An arginine in a target loop is the most distinctive residue of this site: in the starting design, heavy-chain glutamates pair with its charge while nonpolar side chains from both antibody chains lie against it. The target is the CheW-like domain of chemotaxis protein CheA from Cereibacter sphaeroides, and the binder is an antibody Fv. Nothing here is measured in a lab; structures and outcomes alike are computed predictions.

Target sequence: VLDGMVVDVGGQTMVVPVSAIVETLRPRPADIHVLGSGDQVVAIRGSLVPIVDCGSIFGFRAPVRSYEESVLLLVETARQKLCALVVDTIHDQRQVVIKGLENGYGRIPGVAAATILGDGRIALIIAPEEAVDIGTS

Starting design: VH: EVQLVQSGAEVKKPGSSVKVSCKASGYNFRRSGISWVRQAPGQGLEWMGEILIEGGTTYYAQKFQGRVTITADESTSTAYMELSSLRSEDTAVYYCARESMGSTTILYWGQGTLVTVSS VL: NFMLTQPHSVSESPGKTVTISCTRSSGDVLIHSIQWYQQRPGSAPTTVIYRNVKRLSGVPDRFSGSIDSSSNSASLTISGLKTEDEADYYCQSGDIGEHVSVFGGGTKLTVL

Backbone model:
Amino acid sequence: VLDGMVVDVGGQTMVVPVSAIVETLRPRPADIHVLGSGDQVVAIRGSLVPIVDCGSIFGFRAPVRSYEESVLLLVETARQKLCALVVDTIHDQRQVVIKGLENGYGRIPGVAAATILGDGRIALIIAPEEAVDIGTS
Amino acid sequence: EVQLVQSGAEVKKPGSSVKVSCKASGYNFRRSGISWVRQAPGQGLEWMGEILIEGGTTYYAQKFQGRVTITADESTSTAYMELSSLRSEDTAVYYCARESMGSTTILYWGQGTLVTVSS
Amino acid sequence: NFMLTQPHSVSESPGKTVTISCTRSSGDVLIHSIQWYQQRPGSAPTTVIYRNVKRLSGVPDRFSGSIDSSSNSASLTISGLKTEDEADYYCQSGDIGEHVSVFGGGTKLTVL
């Protein structure tokens, strides 16, 4: 059993472990900056935090150009660095039952497990640190 | 062990200022912010403001804007809160508190400092 | 700005379960999480629950947090109530984009 944030990313329902989330916010446009490399960061509490678009890294949609209508999930990496995962909306926060992926699904990069939601749909549980690694590589 | 140790109780006259110190230990002082919260006798908790130690950025609750100054000294791992133009209604216990990294969520509290403002 | 509304007081007998509510007036609790603090008489507050549901290390598992997104509220639930749980309980929430933090008015828990 896991406390999960149920989110929408490019029309796909996914779950983010609450234990990985430091904070959640709707960004203000003034806080979003584009670096010379084209990479995007968000100014949060005196730091410039890299943005990782979950829709882009899982291939569910094109990268978002404006985050005004998105939700940022601030997660901490193993090196005590912060990263902002972009999701489209938050639907709920609830406990979910963890299902392994070993039987027929194989390993999916950036995904830790799966769950069955109350409506019977299968949702993938994001592995936040791995998702960050993919998005910042 | 995270510890926040505050300076001792103070008695002040109306119109003066008070500066309360908060010495932090047991964690990386630079990586977390410090909030200041007060509690008047018989009343609830009231957020006054915060300092983000790395960079020194401060934010103050609107009620205290112009009267409160929050600072920090990284070399001694100490935060300070100064409240000016004191009135009797500023009599309260003043707490410093360590925030979680990246958030205003308070995780650990100092022991509190009683400031009494009387004539 | 927003407000957090708590009941003024609650009471219950030892061994029973009590729930303390906290309603946020605007801004979604799914985005702006609720924290809970316990304050025994004469003592500094201590952290019980943060990010709606997480217990701080050392807090007994009989303390739990939950949210109800439809009413935009959070609840602190204390099961197996003990006399030592008699205290004031405050909820807190914020908005990091607007750089503000707010406490509820507090709830006095009496254990009869």

Numbering is sequential along each chain, with no antibody scheme applied, and binder residues are marked heavy or light. Each mutant is made from, and compared with, the best design so far, called the template.

## Mutant 1: heavy 105 and light 96

With T to A at heavy position 105 and I to Y at light position 96, predicted binding comes out weaker than for the template. Light I96 rests against target E23, L25 and R45. The tyrosine keeps these contacts, adds target I44 and hydrogen-bonds to the R45 backbone. However, heavy S103 loses its hydrogen bonds to target E23 and R45, and the alanine gives up the threonine's faint touch on E23. These losses may outweigh the gains, though neither mutation can be blamed alone. Both are dropped.

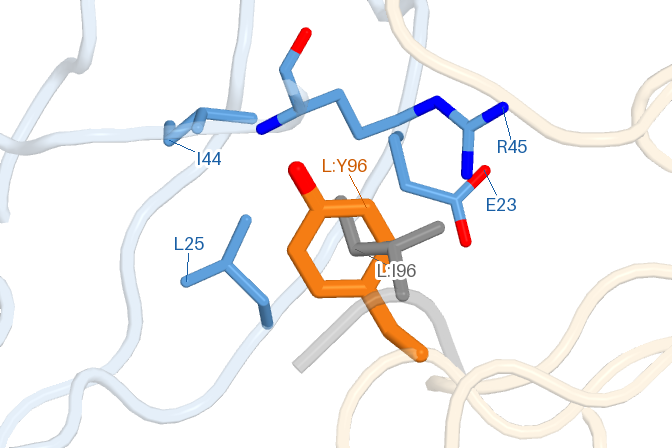
I to Y at light position 96, with the old side chain gray, the new one orange, and target E23, L25, I44 and R45 blue. Dashes in these pictures mark polar contacts in a single prediction; the text goes by what most predictions agree on, which may be fewer bonds.

## Mutant 2: heavy 101

M to Y at heavy position 101 moves predicted binding upward. Both side chains reach from CDR-H3 to lie against target E76 and L82, so the contacts alone do not explain the gain. A rigid ring may cover this patch better than a flexible methionine. The tyrosine joins the template.

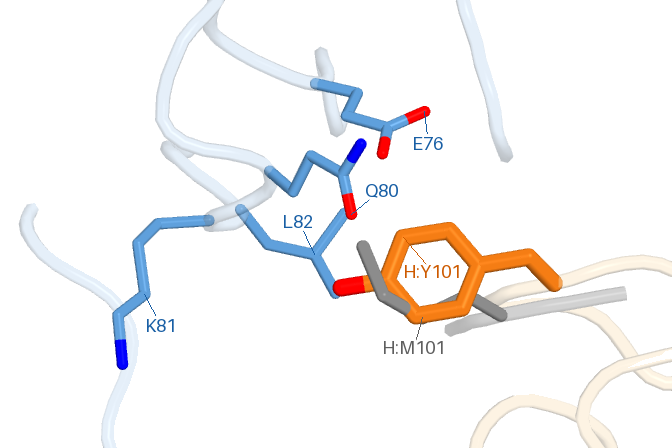
M to Y at heavy position 101, with target E76, Q80, K81 and L82.

## Mutant 3: heavy 57 and 102

The mutant with T to S at heavy position 57 and G to I at heavy position 102 has a lower estimated affinity than the template. The serine loses a marginal contact with target G46. Where the glycine only grazes the target, the isoleucine presses on its I44 and L82, and neighbouring heavy Y101 loses contact with target E76. The added bulk may shift CDR-H3, but the two mutations are not separated. Neither is kept.

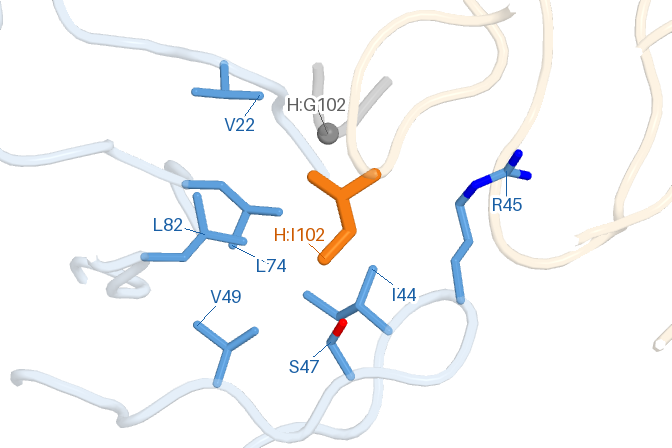
G to I at heavy position 102, with target residues including I44, R45, L74 and L82.

## Mutant 4: heavy 103

S to E at heavy position 103 is a large predicted setback. This CDR-H3 serine sits against target E23, and its backbone hydrogen-bonds to target R45. The mutant cannot be placed reliably on the target, so its contacts are unknown. A longer, negatively charged side chain beside E23 plausibly brings both crowding and repulsion. The serine stays.

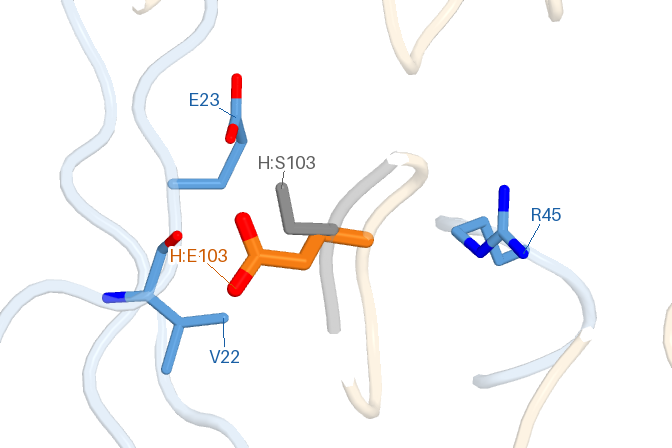
S to E at heavy position 103, with target V22, E23 and R45.

## Mutant 5: light 98

With E to L at light position 98, modelled binding comes out about equal to the template's. The CDR-L3 glutamate only brushes target R28, and the leucine finds no lasting contact. The opposite charges apparently contribute little here, and the template is unchanged.

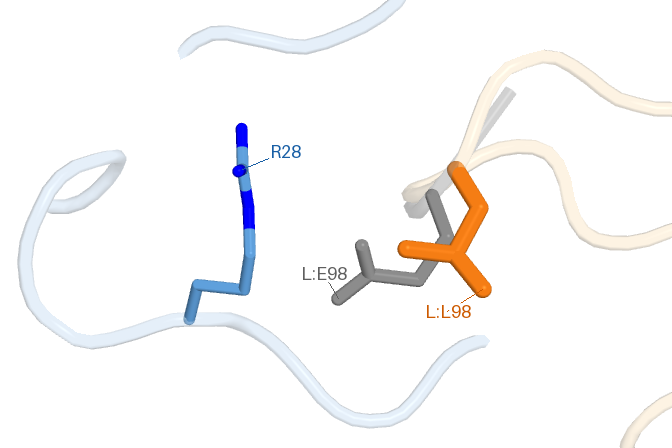
E to L at light position 98, with target R28.

## Mutant 6: heavy 102 and light 97

G to E at heavy position 102, together with G to R at light position 97, moves predicted binding in neither direction. Both glycines touch the target only faintly. The glutamate hydrogen-bonds to target S47 and lies against L74 and L82. The arginine runs along target R26, P27 and R28, forming hydrogen bonds but bringing its positive charge close to that of R28.

Meanwhile, heavy Y101 loses target E76, and heavy S103 loses its backbone bond to target R45. Gains and costs may cancel, and neither mutation is carried forward.

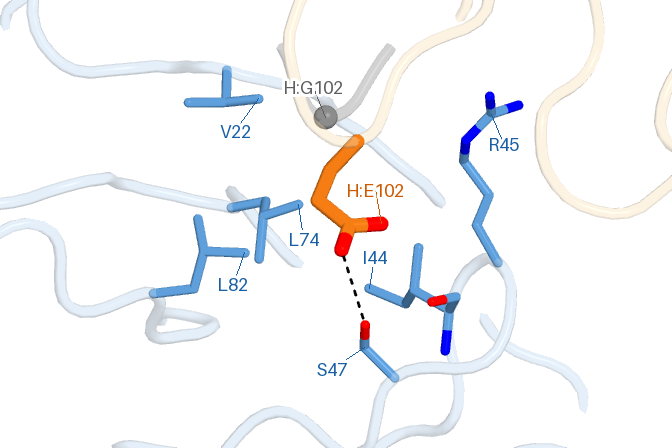
G to E at heavy position 102, with target residues including R45, S47, L74 and L82.

## Mutant 7: light 51

Affinity after R to S at light position 51 is estimated to be lower than the template's. The CDR-L2 arginine leans on target I21 and makes a backbone hydrogen bond to target Q93, whereas serine scarcely reaches target V22 and Q93. Light I96 also loses its contact with target R45. The position seems to need a longer side chain, and the arginine stays.

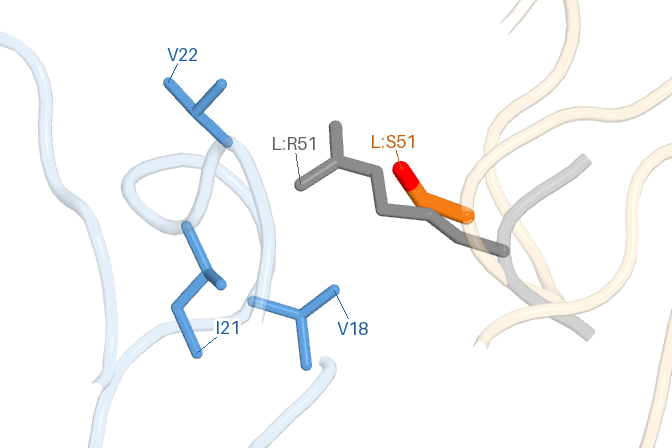
R to S at light position 51, with target V18, I21 and V22.

## Mutant 8: light 98

E to N at light position 98 is predicted to be a neutral change. Asparagine skims target R28 just as glutamate does. Acidic, nonpolar and neutral polar side chains all fare alike, which suggests a peripheral position. The template keeps its glutamate.

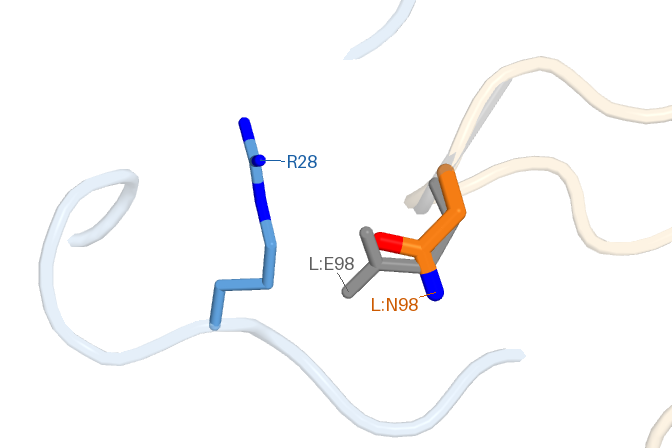
E to N at light position 98, with target R28.

## Mutant 9: heavy 103

With S to Y at heavy position 103, computed binding comes out far weaker than for the template. The ring spreads over target V22, E23, R45, L74 and L82, but heavy Y101 loses its hold on target E76 and L82. The backbone hydrogen bond to target R45 passes from heavy position 103 to heavy G102, suggesting a rearranged loop. Since glutamate also fares badly, limited room is the simplest shared explanation. The serine is retained.

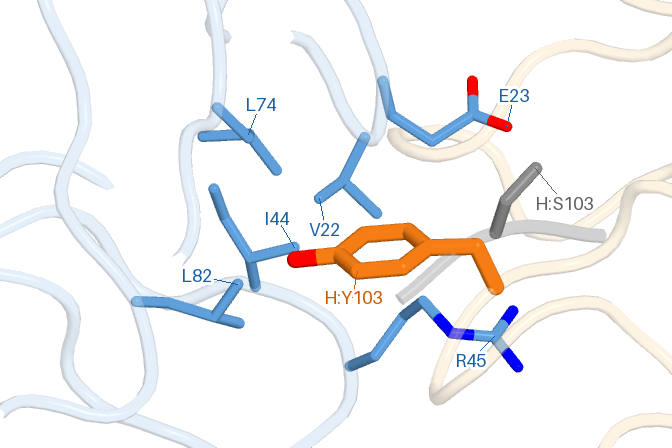
S to Y at heavy position 103, with target V22, E23, I44, R45, L74 and L82.

## Mutant 10: light 96

I to E at light position 96 leaves predicted binding about level. The glutamate keeps the isoleucine's contacts with target E23 and R45 and forms a salt bridge to R45. It also gives up target L25 and I44 and sits near the like charge of E23, which may offset the new attraction. The template keeps its isoleucine.

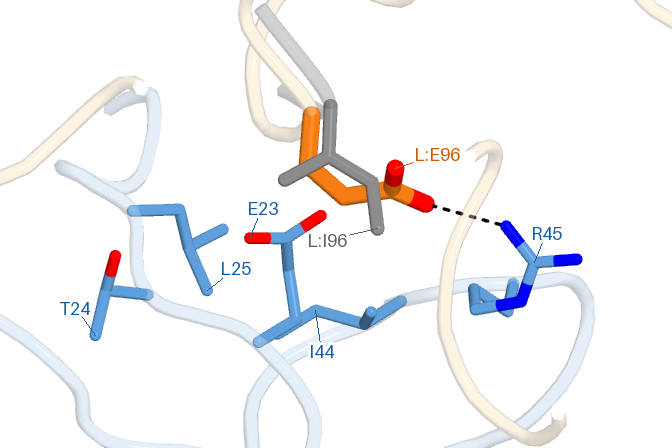
I to E at light position 96, with target E23, T24, L25, I44 and R45.

## Mutant 11: heavy 55 and 100

The mutant with G to N at heavy position 55 and S to R at heavy position 100 has a higher estimated affinity than the template. Neither original residue holds a stable contact. The asparagine, in CDR-H2, hydrogen-bonds to target S47 and to the backbone of R45 and G46. The arginine, in CDR-H3, reaches the backbone of target I21 and V22.

Amide and guanidinium groups are good partners for exposed backbone carbonyls, so either mutation or both may be responsible. Both enter the template.

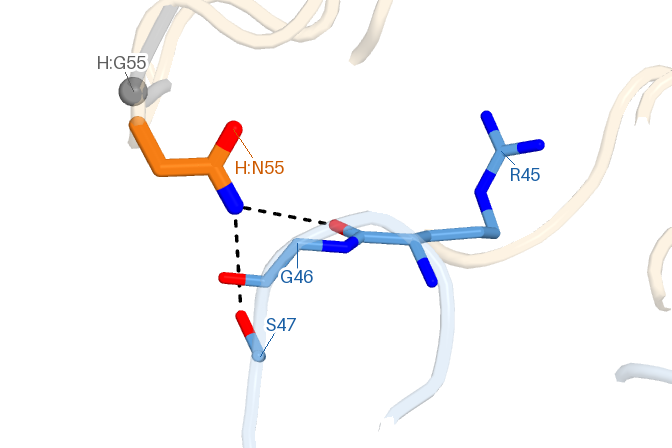
G to N at heavy position 55, with target R45, G46 and S47.

## Mutant 12: heavy 52

L to Y at heavy position 52 amounts to a neutral change in predicted binding. Either CDR-H2 side chain lies against target R45. Heavy T57 and T104 gain contact with that arginine, while heavy R31 loses its salt bridge to target E76. The ring appears to offer no net advantage, and the leucine stays.

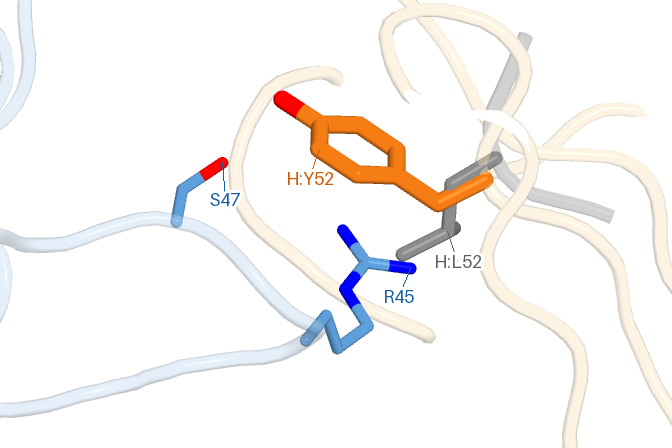
L to Y at heavy position 52, with target R45 and S47.

## Mutant 13: light 54

With K to L at light position 54, predicted binding comes out stronger than for the template. The CDR-L2 lysine makes only glancing contact with target D3 and S19, whereas leucine settles against the target's helical V18 and S19. A nonpolar side chain probably suits the valine better. Heavy R100 also gains a hydrogen bond to the backbone of target S19, and light I96 regains contact with target R45. The leucine is carried forward.

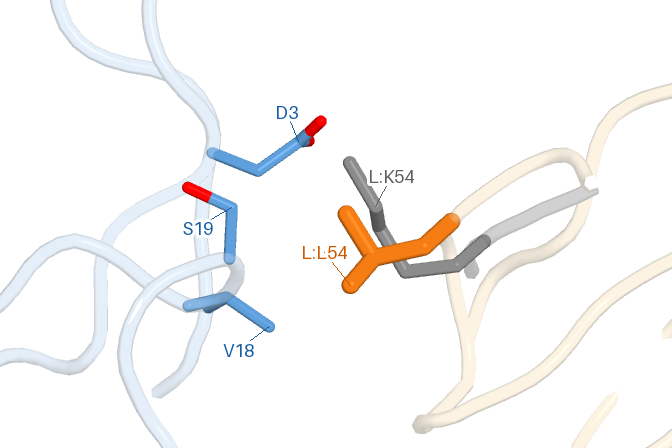
K to L at light position 54, with target D3, V18 and S19.

## Mutant 14: heavy 99

E to D at heavy position 99 produces no clear shift in predicted binding. The glutamate forms a salt bridge with target R45, which the shorter aspartate does not maintain. The contacts do not settle why this costs so little, though heavy E50 may be enough to balance the arginine's charge. The template is unchanged.

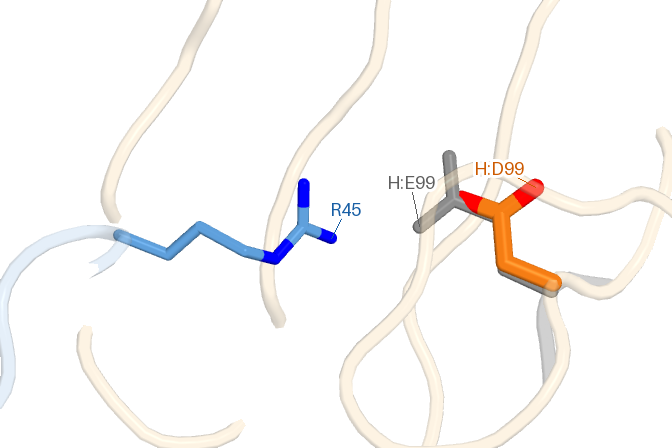
E to D at heavy position 99, with target R45.

## Mutant 15: light 56

L to P at light position 56 is computed to be neutral. Neither residue has a lasting contact with the target, and this part of CDR-L2 seems to tolerate proline's constrained backbone. The leucine is kept.

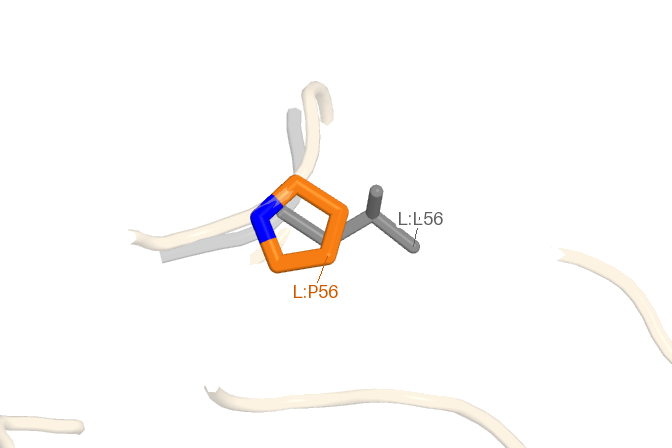
L to P at light position 56, with no target residue near enough to draw.

## The best design and what the target wants

The best design is mutant 13, which carries heavy N55, R100 and Y101 and light L54. Its predicted binding is far better than that of the starting design, and its interface is modelled with confidence.

Final design: VH: EVQLVQSGAEVKKPGSSVKVSCKASGYNFRRSGISWVRQAPGQGLEWMGEILIENGTTYYAQKFQGRVTITADESTSTAYMELSSLRSEDTAVYYCARERYGSTTILYWGQGTLVTVSS VL: NFMLTQPHSVSESPGKTVTISCTRSSGDVLIHSIQWYQQRPGSAPTTVIYRNVLRLSGVPDRFSGSIDSSSNSASLTISGLKTEDEADYYCQSGDIGEHVSVFGGGTKLTVL

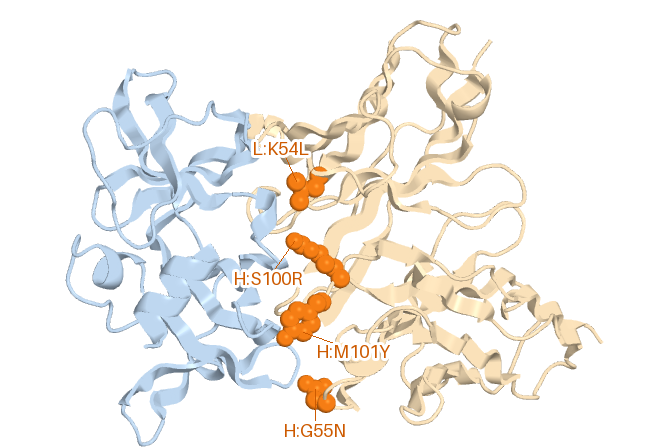
The final complex, with the target pale blue, the binder pale orange, and side chains that differ from the start as orange spheres.

The predictions favor a binder that surrounds target R45 with both acidic and nonpolar groups. Heavy E50 and E99 supply the charge, while heavy L52, heavy Y59 and light I96 supply the packing. There is some latitude, since tyrosine at heavy 52, aspartate at heavy 99 and glutamate at light 96 are each tolerated.

Around that centre, they favor an aromatic ring at heavy 101 against target E76 and L82, a nonpolar side chain at light 54 against target V18 and S19, and the long arginine at light 51 against target I21. Hydrogen-bond donors that reach the target backbone from heavy 55 and 100 are favored as a pair. Light L30 and I31 also cover the target's strands, though no mutant tests them.

Above all, the predictions favor keeping heavy 103 small, avoiding glutamate and tyrosine there. Mutants that enlarge heavy G102 or put a ring at light 96 bring no gain, although each carries a second mutation, and the changes tried at light 56 and 98 make little difference. Extra contacts do not appear to pay when they disturb those of heavy Y101 and S103.